A nanobody on the acidic loop of a GntR-family regulator: eighteen worked questions

The surface to be covered is a stretch of loop on a bacterial transcriptional regulator of the GntR family, from Natribacillus halophilus; the chain shown may be one domain of it. This stretch mixes acidic side chains with greasy ones, and its exposed backbone can also form hydrogen bonds. The binder is a nanobody, a single antibody domain that reaches its target mainly through three loops, CDR1, CDR2 and CDR3.

Target sequence: MLTIDARSTEPIYRQIINQIKEQVARGILKVDDKIPSVRELSSQIVVNPNTVSKAYQELEREGIIVTMRGRGTFINEYIPDEIPTKAIEHVRTQIKQIVLEGYYAGIEKEVMQDWVACYYNQLGGKS
Starting binder sequence: DVQLVESGGGLVQPGGSLRLSCAASESSVMKYALAWYRQGPGEQRELVAVINSRGKSAYADSVKGRFTISRDNAKNMVYLLMSNLRPEDTAVYYCNRYRSSPWGQGTQVTVSS

The two are predicted to dock like this:
């Protein structure tokens, strides 16, 4: 369920977008989950349907949701606009540092591998 | 499980072109984002290109402008058209559902010299 803060400096349609993206990233909303229609959501959070429609149009353009005629609106698999090579390299560098720290702390390789798997499972991601 | 089988690899000269194919055993996989990955000698496997069920695609910087990913949902096929190939493109290429495992056998692409 979304929580809208009318006192925020962030526009309401942006709050809708960001909260849906967060729920997808956290695994609360999963691929193929059905989400409320524009009208249903606007009633649930008491927001102008045009504002909800604007948010849904942006989410659909980004590929986060897909609307299937006669069936509703569903969570889609997100793909980036570009493969984020710099972000990937940054993560690799951070892991190198973590492994070094773990080595000197006496953490076994298998323990670190289990932690990585656990945290990916919490996100609903697949490896 | 649904199987994805890669084919079309081979030996090609620098500057050449090659088209890789990926055949899905069931149409159910075509509702997902599908991707090509590659692993060069002594390197980690890297994402090369991804395409969602609606045809939106994204590429690694190293191949942008030279490689084109495409899909044919009616034929249960995904393709990677590789143009202007370079020696650093030498790798085993894998097709898979985006961010999924396990991996198939892959198809070897070798760019000579």
């Amino acid at each position: 369920m979304l929580t809208i803060d009318a006192r925020s400096t962030e526009p309401i349609y942006r709050q809708i977008i960001n909260q849906i993206k967060e729920q997808v990233a956290r695994g609360i909303l999963k691929v193929d989950d059905k989400i409320p229609s524009v009208r249903e959501l606007s009633s649930q959070i008491v927001v102008n349907p045009n504002t909800v429609s604007k948010a849904y149009q942006e989410l659909e353009r980004e590929g986060i949701i897909v609307t299937m005629r006669g069936r509703g609106t569903f969570i889609n698999e997100y793909i980036p606009d570009e493969i984020p090579t710099k972000a990937i390299e940054h993560v690799r560098t951070q892991i190198k540092q973590i492994v070094l720290e773990g080595y000197y702390a006496g953490i076994e390789k298998e323990v670190m591998q289990d932690w990585v798997a656990c945290y990916y499972n919490q996100l609903g991601g697949k490896s | 499980d649904v199987q994805l089988v890669e084919s079309g690899g081979g030996l090609v000269q620098p500057g050449g072109s090659l088209r890789l194919s990926c055949a899905a055993s069931e149409s159910s996989v075509m509702k997902y984002a599908l991707a090509w990955y590659r692993q060069g000698p002594g390197e980690q496997r890297e994402l090369v290109a991804v395409i969602n069920s609606r045809g939106k695609s994204a590429y690694a910087d190293s191949v942008k402008g030279r490689f084109t990913i495409s899909r044919d949902n009616a034929k249960n096929m995904v393709y990677l058209l590789m143009s202007n190939l370079r020696p650093e493109d030498t790798a085993v290429y894998y097709c898979n559902r985006y961010r999924s495992s396990p991996w198939g056998q892959g198809t070897q692409v070798t760019v000579s010299s």

Residues are numbered sequentially along each chain, not by an antibody scheme. The core of the target site runs from Asn76 to Ile83, with Val31, Asp32 and Lys126 nearby. In the starting model, binder CDR2 does most of the work: Val50, Asn52 and Lys56 pack on target Ile79, Lys56 pairs with Asp81, and Ala58 sits on Glu82. Ala33 of CDR1 meets Glu77, Tyr98 of CDR3 meets Ile79, and framework Lys64 pairs with Glu82.

Every structure and outcome below is a structure prediction model's opinion of the interface; none was measured at the bench. Each mutant is compared with the running best, which at first is the starting binder.

1. Will Ala33Arg + Lys56Val let the binder engage the target more strongly?
Result: No, less strongly, by prediction. Ala33, in CDR1, packs on target Glu77 and makes a backbone hydrogen bond to it; Lys56, in CDR2, packs on Ile79 and Asp81 and pairs with Asp81's charge. The mutant's pose is too uncertain to show what replaces these contacts. Valine cannot carry the positive charge that faces Asp81, which may contribute, but the two substitutions are not separated. The starting binder remains the running best.

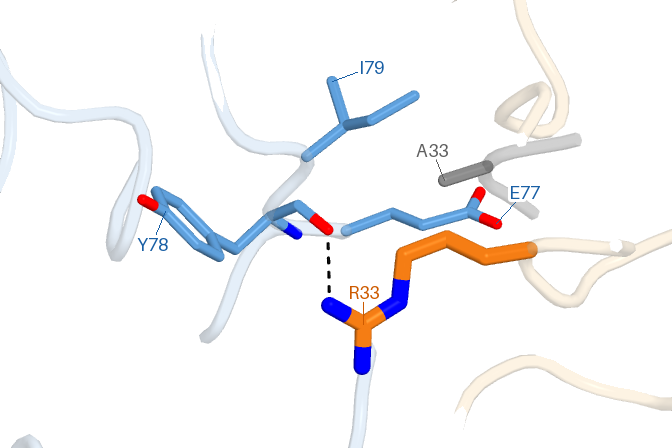
Close-up of Ala33Arg, with the old side chain gray, the new one orange, and target residues Glu77, Tyr78 and Ile79 blue. Dashes in these pictures mark polar contacts in a single prediction; the text counts only contacts that most of the models share.

2. A supervisor asks for a check: is the Ala33Pro + Ser57Thr + Tyr98Trp version a better binder than the running best?
Result: Yes, it is the better binder in the model's view. Pro33 gives up Ala33's backbone hydrogen bond to Glu77 but now packs on both Glu77 and Ile79. In CDR3, Tyr98 packed on Ile79 alone, whereas Trp98 covers Tyr78, Ile79 and Pro80. Thr57, in CDR2, still makes only light contact. Tryptophan's larger aromatic surface plausibly suits this greasy patch, though the three substitutions share the credit. All three are carried forward.

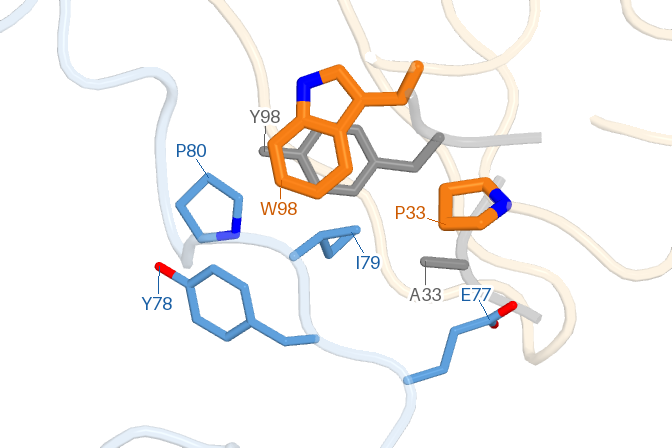
Close-up of Tyr98Trp and Ala33Pro beside target residues Glu77, Tyr78, Ile79 and Pro80.

3. Does Trp98Tyr + Arg99Leu + Ser100Tyr leave the target bound more firmly than the running best does?
Result: No, far less firmly, the prediction says. All three positions are in CDR3. Trp98 packs on target Tyr78, Ile79 and Pro80, while Arg99 and Ser100 have no lasting contact with the target. No trustworthy placement emerges for the new side chains. Losing tryptophan's broad surface may matter, but the two neighboring substitutions could also be to blame. The running best stands.

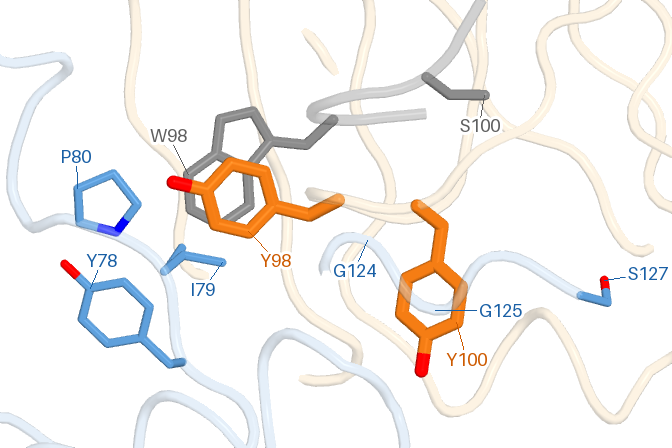
Close-up of Trp98Tyr and Ser100Tyr, with target residues Tyr78, Ile79, Pro80, Gly124, Gly125 and Ser127.

4. Would Asn52Thr + Ser100Asp make the binder better?
Result: Probably not; it looks far worse in the modelling. Asn52, in CDR2, now does two jobs in the running best: its side chain hydrogen-bonds to the backbone of target Glu77, and it packs on Glu77 and Ile79. Ser100, in CDR3, touches nothing steadily. The mutant's interface cannot be read with confidence. The established contacts at Asn52 make it the likelier source of the loss, but this mutant alone cannot prove that. Neither substitution is kept.

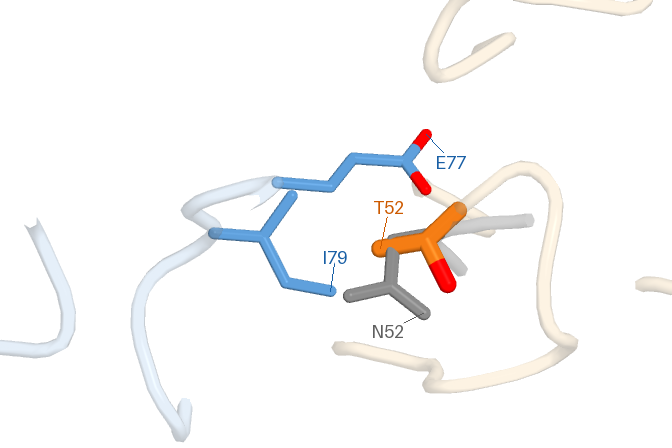
Close-up of Asn52Thr at target residues Glu77 and Ile79.

5. Suppose someone swapped in Asn52Thr by itself. Would that be an upgrade for binding?
Result: No, a large downgrade, as predicted. With Ser100 left alone, the single substitution is enough for a heavy loss. The side-chain hydrogen bond to Glu77's backbone and the packing on Glu77 and Ile79 are no longer reliably modelled. Threonine is shorter and lacks asparagine's amide group, so it probably cannot fill the same role. Asn52 stays in the running best.

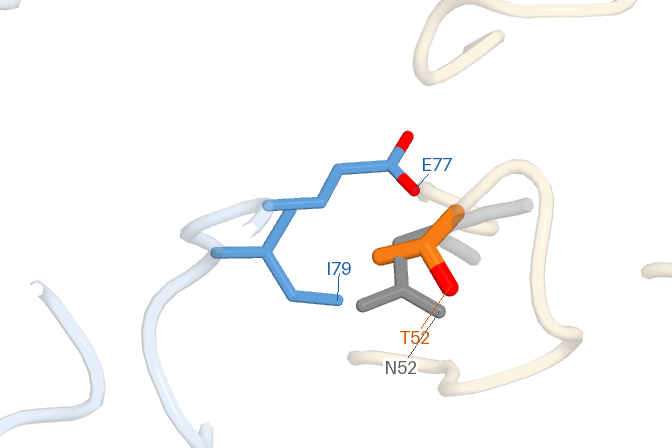
Close-up of the single substitution Asn52Thr, with target residues Glu77 and Ile79.

6. Is the Ser53Thr variant predicted to be the better binder here?
Result: No, predicted worse. Ser53, in CDR2, makes two kinds of hydrogen bond to target Glu77, one from its backbone and one from its side chain. Threonine keeps the hydroxyl group, so lost polarity is not an obvious culprit. Its extra methyl group may be hard to accommodate in these surroundings, but the variant's pose is too vague to confirm it. Ser53 is retained.

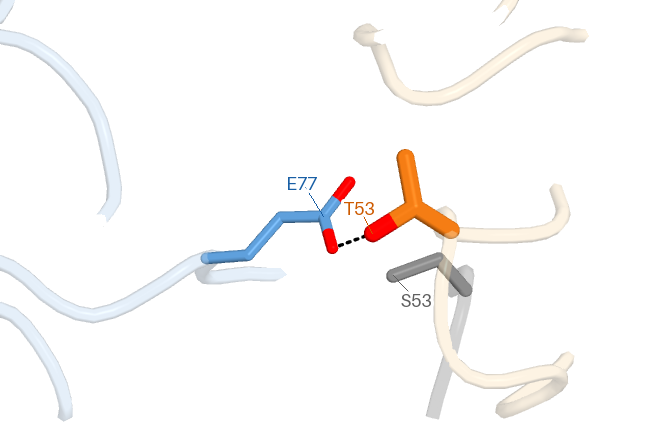
Close-up of Ser53Thr facing target residue Glu77.

7. Will Lys31Pro + Lys56Arg let the binder engage the target more strongly?
Result: No, less strongly, according to the model. Lys31, in CDR1, only grazes target Glu77. Lys56 is much busier: it hydrogen-bonds to the backbone of Ile79, packs on Ile79 and Asp81, and pairs with Asp81's charge. Arginine preserves the positive charge, yet the mutant has no dependable pose. Arginine's bulkier head may fit less well, but the loss could equally come from Pro31. Both lysines remain.

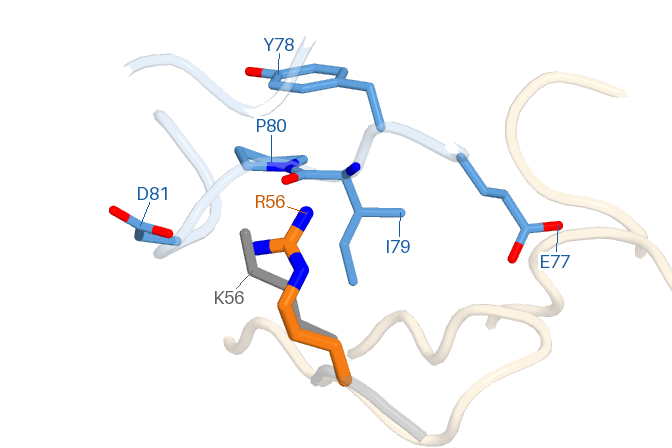
Close-up of Lys56Arg, the variant laid onto the earlier design's pose, with target residues Glu77, Tyr78, Ile79, Pro80 and Asp81.

8. Another check for the supervisor: is the Pro33Ser + Thr57Ala + Ala58Ser version a better binder than the running best?
Result: No, it is predicted to be a poorer binder. This pose can be read, and it is instructive. Ser58, in CDR2, still packs on target Glu82 and adds side-chain hydrogen bonds to the backbone of Pro80, Asp81, Glu82 and Ile83. Meanwhile Ser33 only brushes Glu77 and Ile79, where Pro33 packed on them, and Ala57 keeps a light touch on Asp81 alone. The lost greasy contact at position 33 may outweigh the new hydrogen bonds. The running best is unchanged.

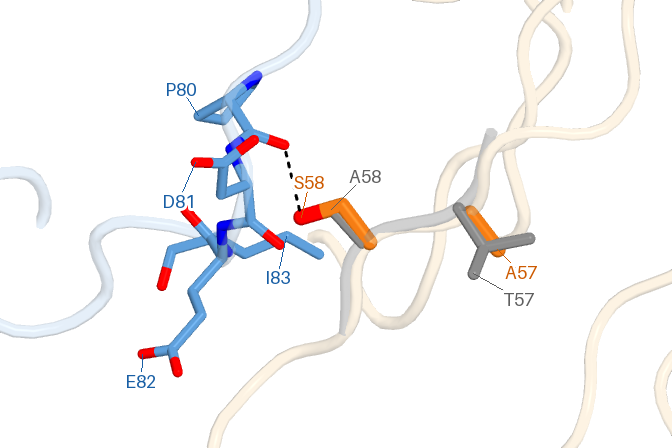
Close-up of Ala58Ser and Thr57Ala, the old binder laid onto the new pose, with target residues Pro80, Asp81, Glu82 and Ile83.

9. Does Ala58Lys leave the target bound more firmly than the running best does?
Result: No, the model expects it to be far less firm. Ala58 packs on target Glu82, so a positive charge here might look attractive. Even so, the lysine variant yields no interface that can be trusted. A long side chain probably does not fit where a small one sits close to the target, and charge attraction evidently does not rescue it in the prediction. Ala58 stays.

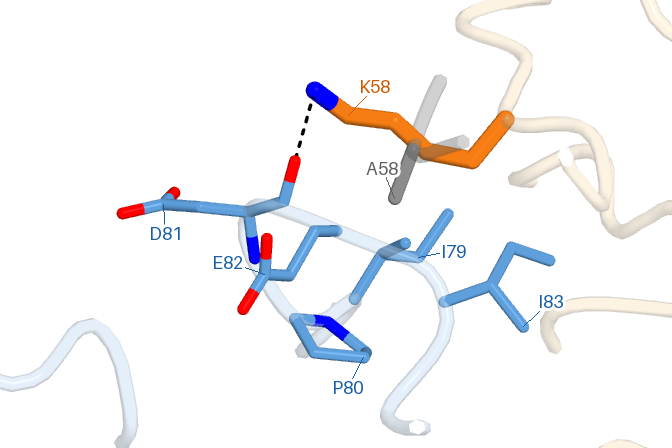
Close-up of Ala58Lys, with target residues Ile79, Pro80, Asp81, Glu82 and Ile83.

10. Would Thr57Leu make the binder better?
Result: Probably not; it looks unchanged in the prediction. Thr57, in CDR2, lightly touches target Ile79, Pro80 and Asp81, and Leu57 lightly touches the same three. A greasier side chain gains no firm packing, so this position seems to sit at the edge of the interface. With no advantage shown, threonine remains in the running best.

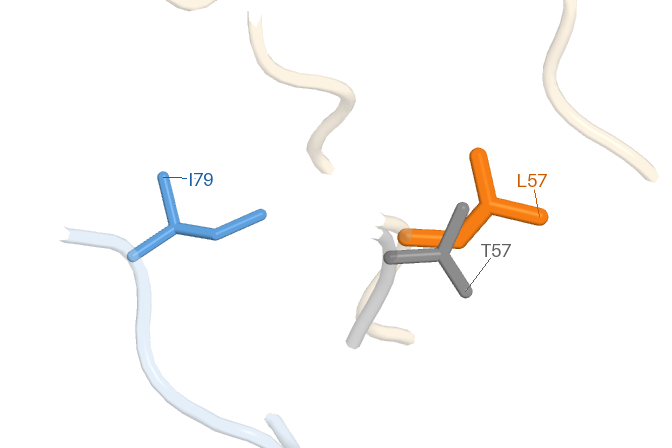
Close-up of Thr57Leu beside target residue Ile79.

11. Suppose someone swapped in Ile51Leu + Arg54Met + Tyr59Leu. Would that be an upgrade for binding?
Result: No, a predicted downgrade. These CDR2 residues differ in their roles: Ile51 just reaches target Ile79, Arg54 lightly meets Asn76 and Glu77, and Tyr59 forms a backbone-to-backbone hydrogen bond with Ile83. None of these contacts can be placed confidently in the mutant. Methionine removes a positive charge near acidic Glu77, a plausible cost, but the three effects cannot be told apart. The running best holds.

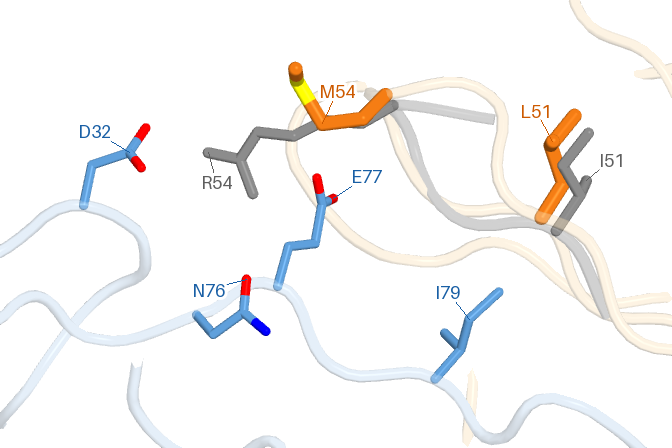
Close-up of Arg54Met and Ile51Leu, with target residues Asp32, Asn76, Glu77 and Ile79.

12. Is the Ser53Thr + Trp98Tyr variant predicted to be the better binder here?
Result: No, predicted far worse. Ser53 holds target Glu77 through hydrogen bonds, and Trp98 packs on Tyr78, Ile79 and Pro80; neither set survives in a reliable pose. Ser53Thr alone was predicted worse, but not by so much. The deeper loss here therefore hints that tyrosine's smaller surface also costs something at position 98. Ser53 and Trp98 both stay.

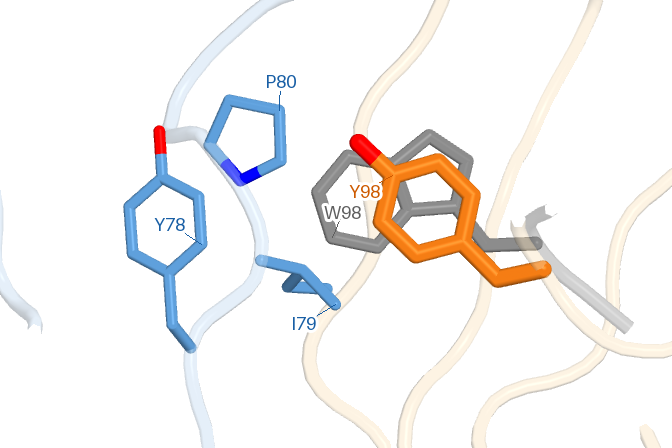
Close-up of Trp98Tyr at target residues Tyr78, Ile79 and Pro80.

13. Will Asn52Phe + Ser53His + Lys56Tyr let the binder engage the target more strongly?
Result: No, far less strongly in the model. The mutant changes three CDR2 residues that all hold the target: Asn52 at the backbone of Glu77, Ser53 at Glu77 itself, and Lys56 at Ile79 and Asp81. Their replacements have no credible placement. The new rings are bulky, and tyrosine lacks the positive charge that pairs with Asp81, so both size and charge may count. No single substitution can be blamed, and none is carried forward.

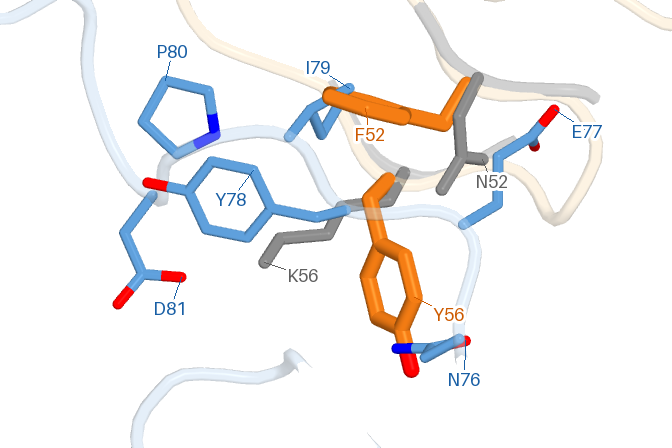
Close-up of Asn52Phe and Lys56Tyr, the variant laid onto the earlier design's pose, with target residues Asn76 through Asp81.

14. The supervisor's next query: is the Lys56Tyr + Thr57Val version a better binder than the running best?
Result: No, it is computed to be a much poorer binder. Lys56 supplies the charge pair with target Asp81 and a side-chain hydrogen bond to Ile79's backbone; Thr57 has only light contacts. The mutant's pose is unresolved. Since Thr57Leu made little difference, the loss more likely comes from replacing charged Lys56 with an uncharged ring, although Thr57Val was not tried alone. Lysine and threonine remain.

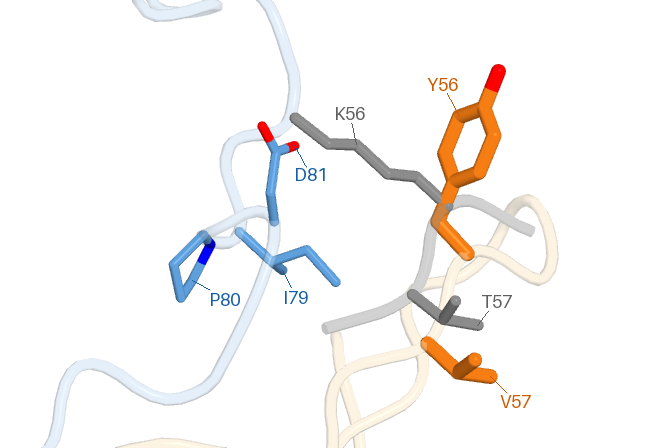
Close-up of Lys56Tyr and Thr57Val, with target residues Ile79, Pro80 and Asp81.

15. Does Ser100Glu leave the target bound more firmly than the running best does?
Result: Yes, more firmly, in the model's estimate. The contacts explain little. Neither Ser100 nor Glu100, in CDR3, has a steady partner on the target; the visible gain is elsewhere, where CDR2 residue Val50 also packs on Ile83. The new negative charge might feel a distant pull from target Lys126, but no such contact appears. Glu100 joins the running best.

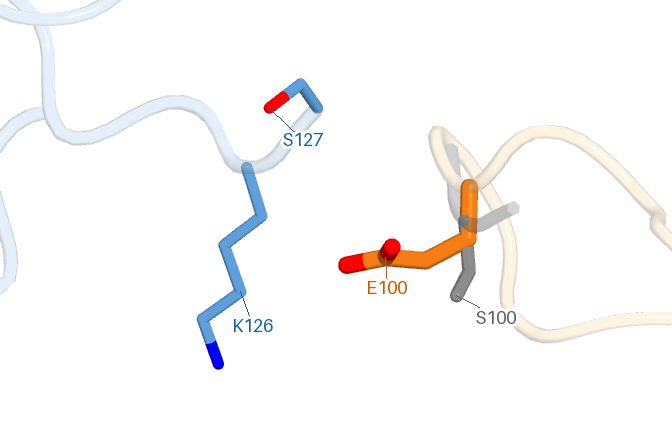
Close-up of Ser100Glu, with target residues Lys126 and Ser127.

16. Would Tyr32Gly + Ser53Thr make the binder better?
Result: Probably, yes, according to the prediction. Tyr32, in CDR1, only skimmed target Glu77, and Gly32 does the same. Thr53 keeps both hydrogen bonds that Ser53 made to Glu77 and adds packing on it. Ser53Thr was predicted worse when Tyr32 was present, so the smaller glycine may make room for threonine's methyl group. That remains a guess: Tyr32Gly was not tried alone, and Glu100 is also new since the earlier test. Both substitutions are carried forward.

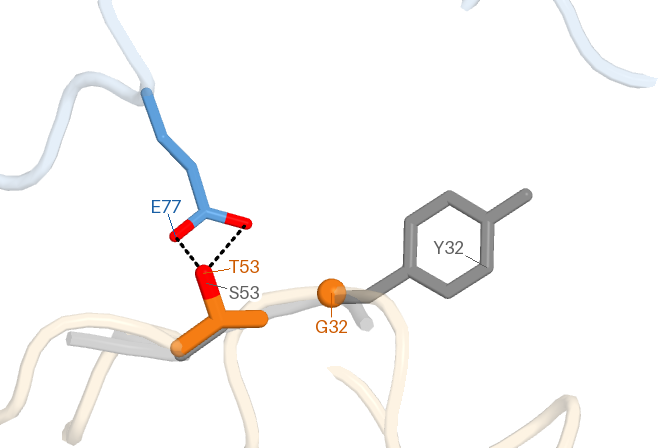
Close-up of Ser53Thr and Tyr32Gly around target residue Glu77.

17. Suppose someone swapped in Gly32Asn + Tyr59Ser + Arg97Gln. Would that be an upgrade for binding?
Result: No, a large predicted downgrade. Asn32 loses the faint contact with target Glu77, and Gln97, in CDR3, loses a faint one with Lys126. Ser59 keeps the backbone-to-backbone hydrogen bond with Ile83. The listed changes are too small to account for such a drop. Tyr59's large aromatic side chain may help in ways the contacts do not capture, but the mutant does not isolate it. The running best stays put.

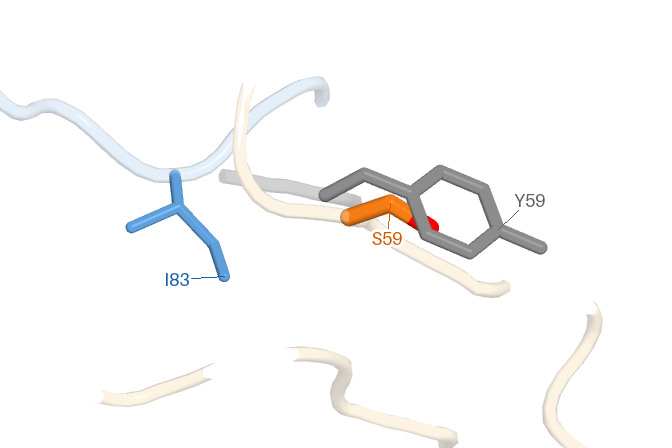
Close-up of Tyr59Ser beside target residue Ile83.

18. Is the Lys56Pro variant predicted to be the better binder here?
Result: No, predicted far worse. This single substitution tests Lys56 directly. The lysine's hydrogen bond to the backbone of target Ile79, its packing on Ile79 and Asp81, and its charge pair with Asp81 all lack a reliable replacement. Proline has neither the positive charge nor the long, flexible side chain, which probably explains much of the loss. Lys56 is kept.

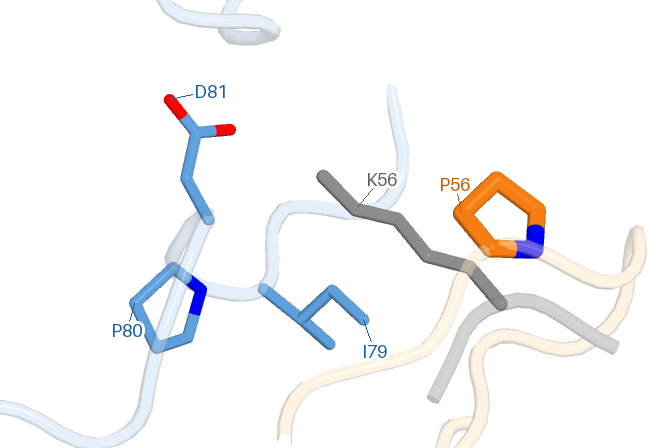
Close-up of Lys56Pro, with target residues Ile79, Pro80 and Asp81.

The overall best is therefore the mutant from question 16. It carries Tyr32Gly, Ala33Pro, Ser53Thr, Ser57Thr, Tyr98Trp and Ser100Glu, and is predicted to be far better than the starting binder, with moderate confidence in its modelled interface.

Final binder sequence: DVQLVESGGGLVQPGGSLRLSCAASESSVMKGPLAWYRQGPGEQRELVAVINTRGKTAYADSVKGRFTISRDNAKNMVYLLMSNLRPEDTAVYYCNRWRESPWGQGTQVTVSS

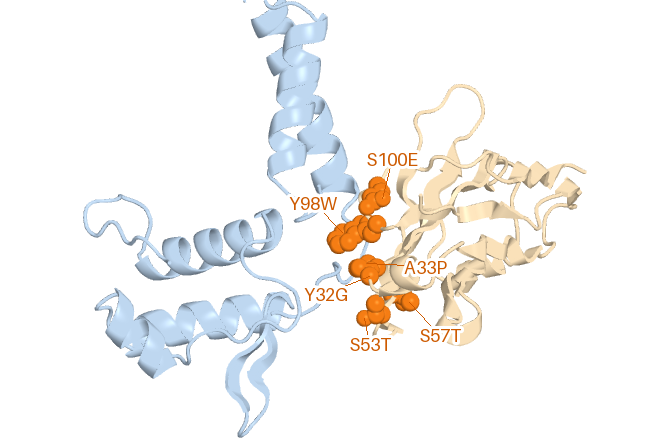
The whole final complex, target pale blue and binder pale orange, with the side chains that differ from the start shown as orange spheres.

What does this target want from a binder? The predictions favor a CDR2 that holds the loop from Glu77 to Ile83. Position 52 needs asparagine, whose side chain reaches Glu77's backbone; threonine alone was heavily penalized. Position 56 needs a long, positively charged side chain for Asp81 and Ile79. Lysine is the safe choice: proline alone fared far worse, and mutants carrying valine, tyrosine or arginine there also lost, though always with other changes.

Position 53 needs a small hydroxyl side chain facing Glu77. Serine suits a binder with Tyr32, while threonine was favored only alongside Gly32 and Glu100. Position 58 should stay small, since lysine was strongly disfavored; serine made extra hydrogen bonds but was tested only in a losing combination. Position 57 tolerates threonine or leucine about equally.

For the greasy patch of Tyr78, Ile79 and Pro80, the predictions lean toward tryptophan at position 98 and proline at position 33, though neither was isolated. Glutamate at position 100 helped on its own, for reasons the contacts leave open. In the final model, Arg54 also pairs with Asp32 and framework Lys64 with Glu82, so positive charge facing the acidic residues looks worth keeping. The things to avoid are losing the charge at position 56, trading away asparagine at position 52, and forcing a long side chain into position 58.